Student: The target is an ArsR family transcriptional regulator from Rhodocyclales, and the site is a mostly helical surface with adjoining loops. The binder is a nanobody, numbered sequentially along its chain rather than by an antibody scheme.

Target sequence: MSTTAEREATRIRRRAILSVLLFADVQTMPVRRLRDELEALYGQVVTVDRVRADVLWLADVGLVRAGADVAALTEDGRDVVLERKPMPGEA

Starting nanobody: EVQLVESGGGLVQPGGSLTLSCAASGSGKRFPEMAWYRQAPGKKRELVAGINEPGSTRYMDSVKGRFTISRDNAKNSVYLQMNSLRAEDTAVYYCAAFTQDSSGGIELYWGQGTLVTVSS

The predicted pose of the binder on its target:
Amino acid sequence: MSTTAEREATRIRRRAILSVLLFADVQTMPVRRLRDELEALYGQVVTVDRVRADVLWLADVGLVRAGADVAALTEDGRDVVLERKPMPGEA
Amino acid sequence: EVQLVESGGGLVQPGGSLTLSCAASGSGKRFPEMAWYRQAPGKKRELVAGINEPGSTRYMDSVKGRFTISRDNAKNSVYLQMNSLRAEDTAVYYCAAFTQDSSGGIELYWGQGTLVTVSS
């Protein structure tokens, strides 16, 4: 059963993914490297499988494109991380 | 409260140089990623250069080899050395920072912007 703390941690991690991608070369990054950057920059110590699941969720809501174990920021993803649009799933 | 204070903008001739500076303040905050963005009239704000806390840098293609981003982690400051300036570099330049608080929360902050005009 997911708790409020688990949902908050997931929300923070997904936002961190977008912020890491925003500064990536061509706003694209392999999932394994993304996992490493989340730990190095944001202290998020998670498995590659956890990051892969987050990338798939972000792709489902249109904020990244996912393929070949790579994530790339979409125009909508840029708008969300730059705070031009709200993150999906708010309240 | 995080505040980003920019300086260094101005009027400069083509081929000239400017150094932009941005100082970030905010008790209890980390600054994992800092960047310079720019916005020319009628255009979307675009990433010029970014730098993370360990020192890895990223640049848009049109500024590679001309601009250099750097940061001073002790001062929470980020700098943009702009050389070989062109008319197309004319824009308002914004400092941006992602912050992380002790709870892991992440926020994006923007400076007020500093105008760079490249004109003879």
């Amino acid at each position: 059963m997911s708790t409020t703390a688990e949902r908050e941690a997931t929300r923070i991690r997904r936002r961190a993914i977008l912020s890491v991608l925003l500064f990536a070369d061509v706003q694209t990054m392999p999932v394994r490297r993304l996992r490493d950057e989340l730990e190095a920059l944001y202290g998020q110590v998670v498995t590659v499988d956890r990051v892969r699941a987050d990338v798939l969720w972000l792709a489902d809501v249109g904020l990244v494109r996912a393929g070949a174990d790579v994530a790339a920021l979409t125009e909508d993803g840029r708008d969300v991380v730059l705070e031009r649009k709200p993150m999906p799933g708010e309240a | 409260e995080v505040q980003l204070v920019e300086s260094g903008g101005g009027l400069v001739q083509p081929g000239g140089s400017l150094t932009l500076s941005c100082a970030a303040s905010g008790s209890g905050k980390r600054f994992p990623e800092m960047a310079w963005y720019r916005q020319a009239p009628g255009k979307k704000r675009e990433l010029v250069a970014g730098i993370n806390e360990p020192g890895s840098t990223r640049y848009m293609d049109s500024v590679k080899g001309r601009f250099t981003i750097s940061r001073d982690n002790a001062k929470n400051s980020v700098y943009l050395q702009m050389n070989s300036l062109r008319a197309e570099d004319t824009a308002v330049y914004y400092c941006a920072a992602f912050t992380q608080d002790s709870s892991g929360g992440i926020e994006l902050y923007w400076g007020q912007g500093t105008l760079v005009t490249v004109s003879s």

How should I read the mutants?

Tutor: Each is compared with the reference, the best design up to that point. All structures and changes in binding are computed predictions, not measurements.

Student: What does R30Y/R58K, in CDR1 and CDR2, do?

Tutor: It is predicted to bind much more weakly. In the reference, binder R30 hydrogen-bonds to the backbone of target L41, while R58 bonds to the backbone of target F23 and rests against F23 and A24. The mutant cannot be placed reliably, so its contacts are unknown and neither edit can be singled out.

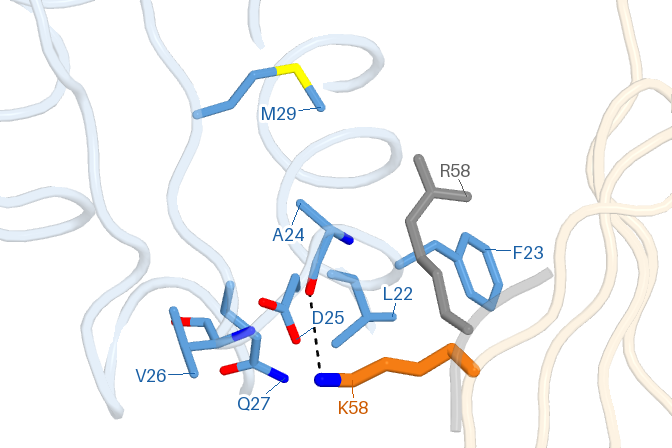
R58K near target F23, A24 and D25, with the old side chain gray, the new one orange and target residues blue. In every panel, a dashed line is a polar contact in that particular model; the discussion ignores those that don't recur across predictions.

Student: And R58W/E107D, in CDR2 and CDR3?

Tutor: This pair is computed to be strongly unfavorable. Tryptophan replaces the arginine that bonds to target F23, and aspartate shortens a side chain that only grazes target R15. No dependable pose emerges to show which matters.

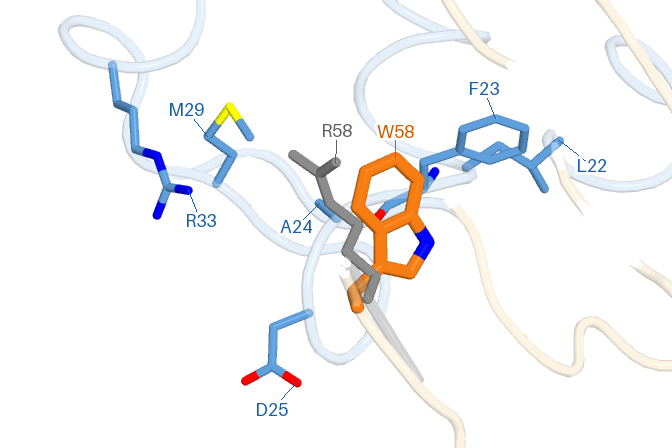
R58W laid onto the reference pose, beside target F23, A24 and D25.

Student: What about N52R/I106L, in the same loops?

Tutor: Predicted binding is far weaker. Binder N52 lies against target L41, and I106 fits among target I12, A16 and Y42. A long charged residue or altered branching could upset those fits, but the mutant's placement is too uncertain to tell.

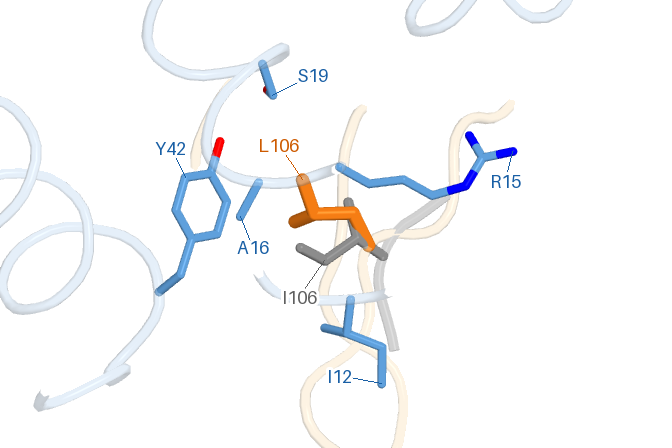
I106L among target I12, R15, A16 and Y42.

Student: How does P54T, in CDR2, fare?

Tutor: It is predicted to be very harmful in this reference. The proline touches target L41, and with threonine there is no trustworthy pose. The contacts leave the cause open.

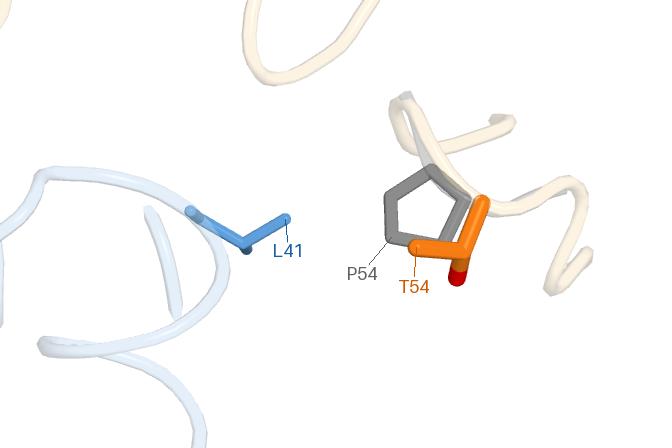
P54T laid onto the reference pose, next to target L41.

Student: What happens with G105N, in CDR3?

Tutor: It is predicted to be harmless, with no clear gain, so the starting design remains the reference. Glycine hardly reaches target I12, whereas asparagine hydrogen-bonds to target R11. Meanwhile, binder Y37 and R58 lose their packing against target L82 and F23, respectively, which may offset the new bond.

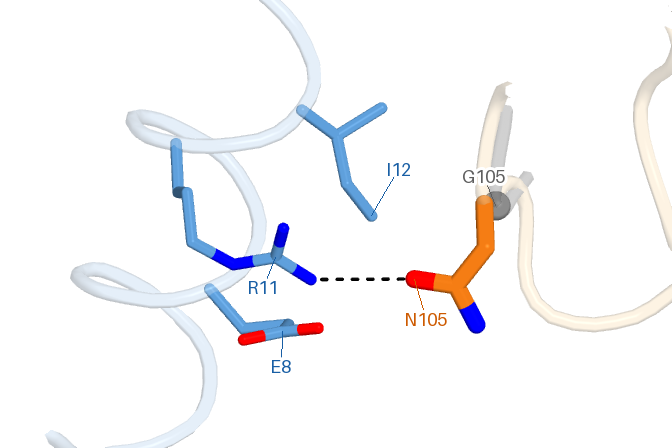
G105N with target E8, R11 and I12.

Student: And E33Y/R58W, in CDR1 and CDR2?

Tutor: That mutant is predicted to bind more weakly. Binder E33 contacts target F23, L41 and Y42 and hydrogen-bonds to Y42, while tyrosine keeps only F23. W58 loses the arginine's backbone bond and merely brushes target F23 and A24, and binder P32 comes away from target L41. The rings may be too bulky, though their effects cannot be separated.

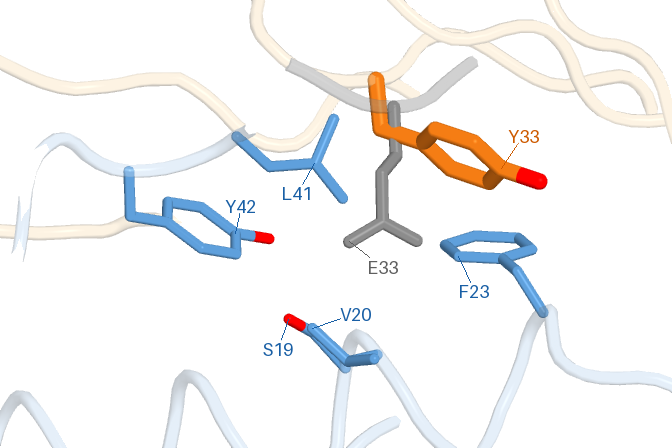
E33Y with target F23, L41 and Y42.

Student: What does E33I do on its own?

Tutor: It is predicted to bind more tightly, and it becomes the reference. Isoleucine keeps the contact with target F23 but gives up the hydrogen bond to Y42. Elsewhere, binder R45 gains a backbone hydrogen bond with target R84, and binder P32 loses target L41. Burying a charge in this largely nonpolar patch plausibly costs more than the glutamate's bond repays.

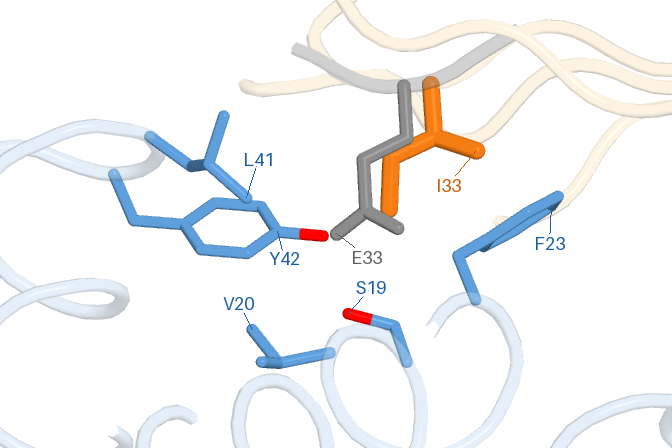
E33I with target S19, F23, L41 and Y42.

Student: With I33 in place, what about E53I/P54T in CDR2?

Tutor: The pair is computed to be strongly favorable, and both edits are carried forward. E53 has no steady partner, but I53 settles against target L41. Position 54 stays marginal, with proline skimming target L41 and threonine skimming A40 and L41. Binder P32 regains L41, while the salt bridge from binder K44 to target E75 disappears. Extra nonpolar cover for L41 is a likely reason, since P54T alone is predicted to be very harmful in the starting design. However, position 33 also differs, so E53I is not isolated.

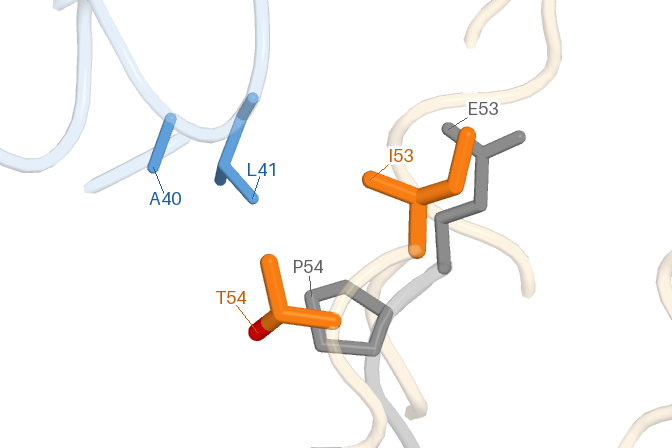
E53I/P54T beside target A40 and L41.

Student: How about P32L/G50I, in CDR1 and CDR2?

Tutor: Much weaker binding is predicted. Binder P32 sits against target L41 and Y42, and G50 just reaches target F23. Both replacements add bulk and might crowd the interface, but there is no reliable pose to confirm that.

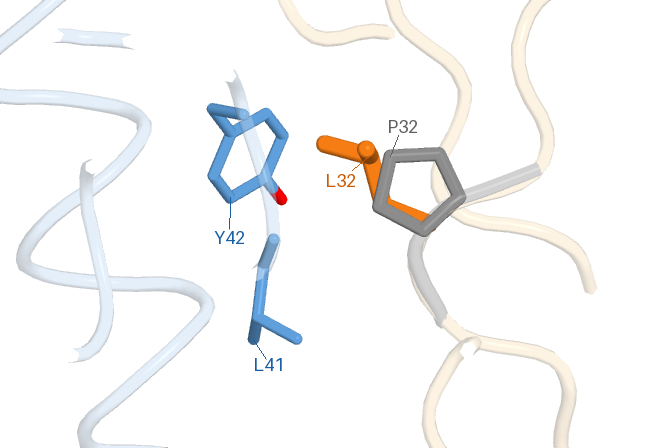
P32L laid onto the reference pose, with target L41 and Y42.

Student: And P32L by itself?

Tutor: Even alone, it is predicted to be very harmful. Leucine keeps target Y42 but loses L41. Binder R30 also loses its bond to the L41 backbone, and I33 loses the contacts it has in this reference with target S19 and L41. A bond gained between binder R58 and the target F23 backbone does not compensate. Proline probably holds CDR1 in a shape that positions its neighbors.

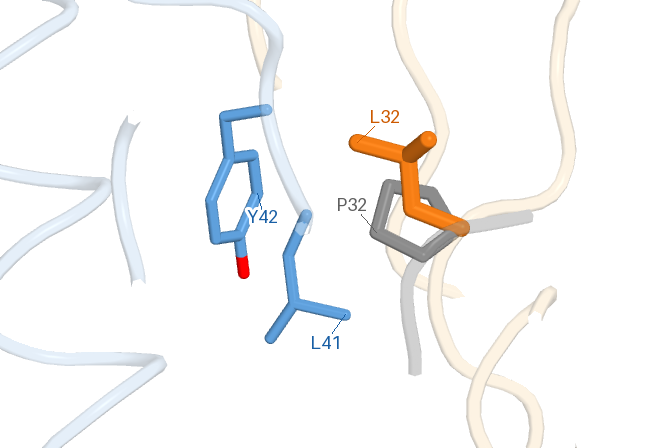
P32L beside target L41 and Y42.

Student: What comes of R58Y/L108E, in CDR2 and CDR3?

Tutor: It is computed to be highly unfavorable. In the reference, binder R58 touches target F23 and bonds to the A24 backbone, while L108 lies against target L82 and E83. The mutant has no well-defined pose. Putting glutamate beside a leucine and another glutamate looks costly, but the tyrosine may also contribute.

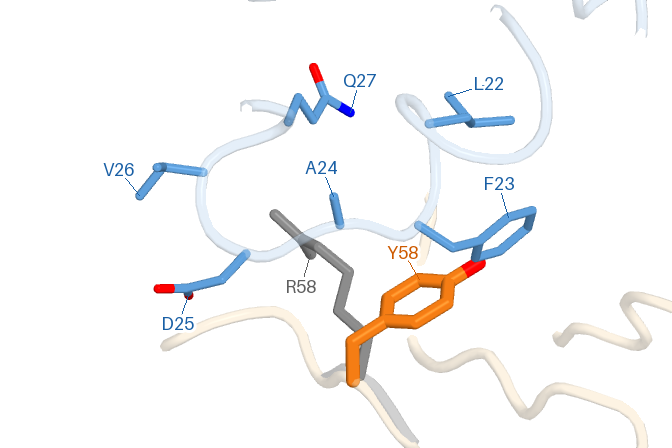
R58Y laid onto the reference pose, near target F23, A24 and D25.

Student: What about F98T, in CDR3?

Tutor: This mutant is predicted to bind far more weakly. The phenylalanine spans target S19, L22, F23 and V81, and without it the nanobody cannot be positioned with confidence. Threonine is probably too small and polar to fill that mostly hydrophobic space.

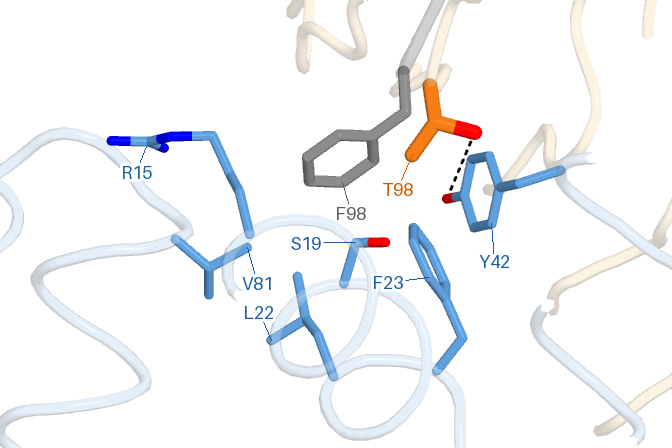
F98T among target S19, L22, F23 and V81.

Student: And P32S/F98I, in CDR1 and CDR3?

Tutor: Together they are predicted to be very harmful. Of the phenylalanine's partners, I98 retains only target F23. S32 still touches target Y42 but trades packing against L41 for a bond to its backbone. Binder R30 gains a bond to the target A40 backbone, while binder I33 loses target L41 and I106 loses target R15. The new hydrogen bonds apparently cannot replace the lost packing, though each edit's share is unknown.

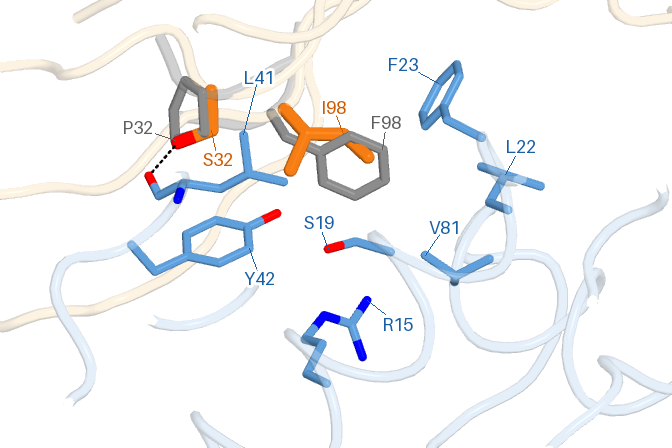
P32S/F98I with target L22, F23, L41, Y42 and V81.

Student: What does R58I do in CDR2?

Tutor: It is predicted to be helpful and joins the reference. Isoleucine stays against target F23 while giving up the arginine's bond to the A24 backbone. A compact nonpolar side chain may suit the F23 ring better than a long, flexible, charged one.

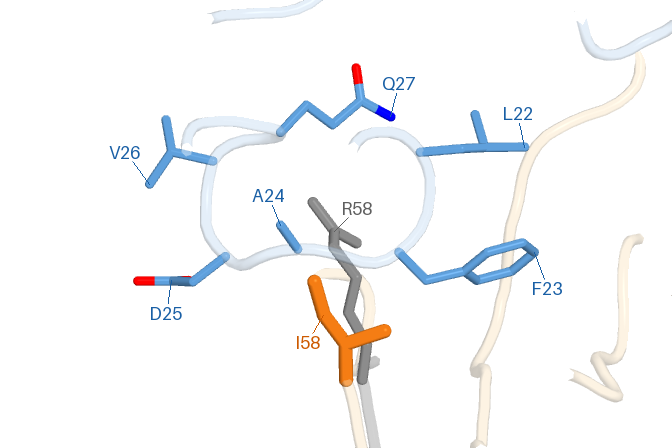
R58I near target F23, A24 and D25.

Student: From there, how does I58V/G104M, in CDR2 and CDR3, compare?

Tutor: It is predicted to bind much more weakly. Valine still meets target F23, and M104 only grazes target I12 and Q44, much as glycine grazes I12. Binder I53, however, loses target L41. That loss may matter, but the contacts at the edited positions explain little, and neither edit is isolated.

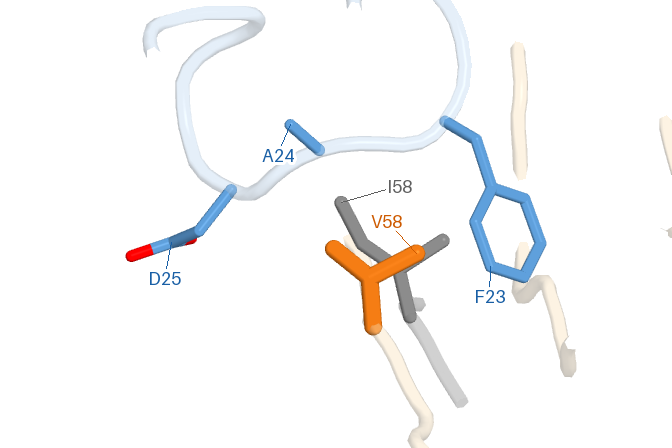
I58V beside target F23, A24 and D25.

Student: And T54N, in CDR2?

Tutor: The edit is computed to be strongly unfavorable. Both side chains only skim target A40 and L41, yet with asparagine the neighboring binder I53 comes off L41. Position 54 may act indirectly, through a loop shape that depends on the surrounding residues.

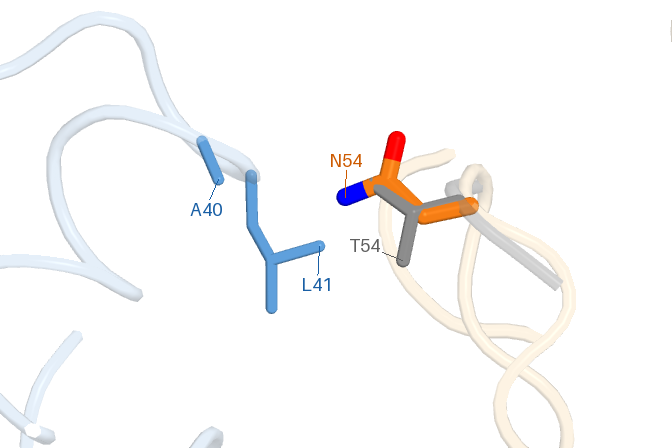
T54N beside target A40 and L41.

Student: What about L108I, in CDR3?

Tutor: Far weaker binding is predicted. Leucine rests against target L82 and E83, and the isoleucine mutant yields no credible pose. The side chains are equal in size, so branching nearer the backbone may spoil the fit, though that is an inference.

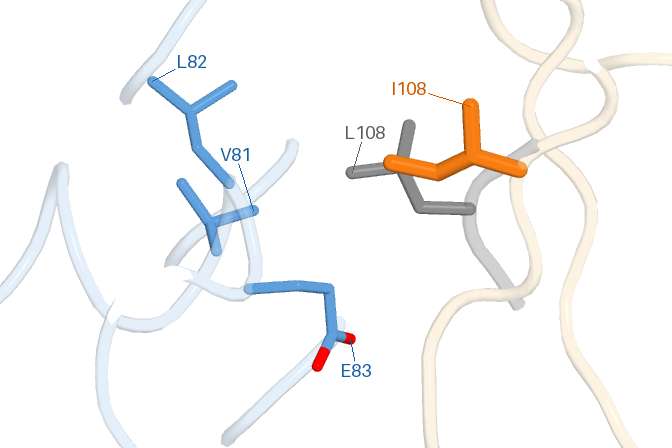
L108I with target V81, L82 and E83.

Student: Which design comes out best overall?

Tutor: The one carrying E33I/E53I/P54T/R58I. It is predicted to bind much more tightly than the start, and its interface is modelled with confidence.

Its sequence is: EVQLVESGGGLVQPGGSLTLSCAASGSGKRFPIMAWYRQAPGKKRELVAGINITGSTIYMDSVKGRFTISRDNAKNSVYLQMNSLRAEDTAVYYCAAFTQDSSGGIELYWGQGTLVTVSS

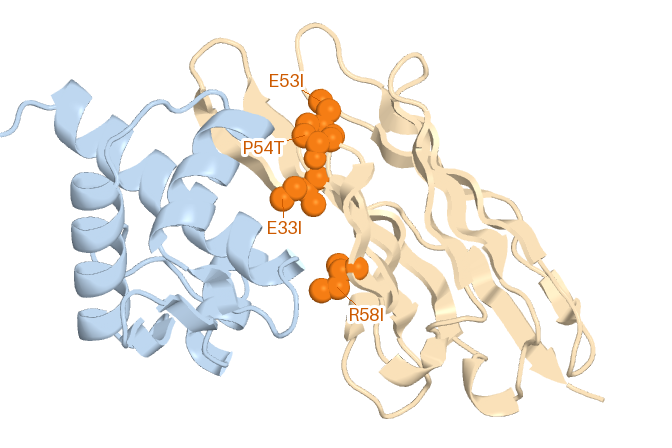
The whole final complex, with the target pale blue, the binder pale orange and the side chains changed by E33I/E53I/P54T/R58I as orange spheres.

Student: So what does this target want from a binder?

Tutor: The predictions favor closely fitted nonpolar side chains around target F23, L41 and Y42. Binder I33, A35, L47, I58 and F98 surround F23, with the F98 ring also reaching target S19, L22 and V81. Binder P32, I33, N52 and I53 cover target L41. Binder I106 lies among target I12, R15, A16 and Y42, while L108 and W110 meet target L82. Polar binder residues R30 and Q100 supply hydrogen bonds to the target backbone at L41 and Y42.

On the binder, the predictions favor isoleucine over the charged residues at 33 and 58, I53 together with T54, and keeping proline at 32, phenylalanine at 98 and leucine at 108. They argue against leucine at 32, asparagine at 54, shrinking 98 or changing the branching at 108. Large aromatic rings at 33 and 58 also look unpromising, although that evidence comes only from paired edits. Across these mutants, an added hydrogen bond brings no predicted gain when packing is lost along with it, unless, as with E33I, a charge also leaves the nonpolar patch.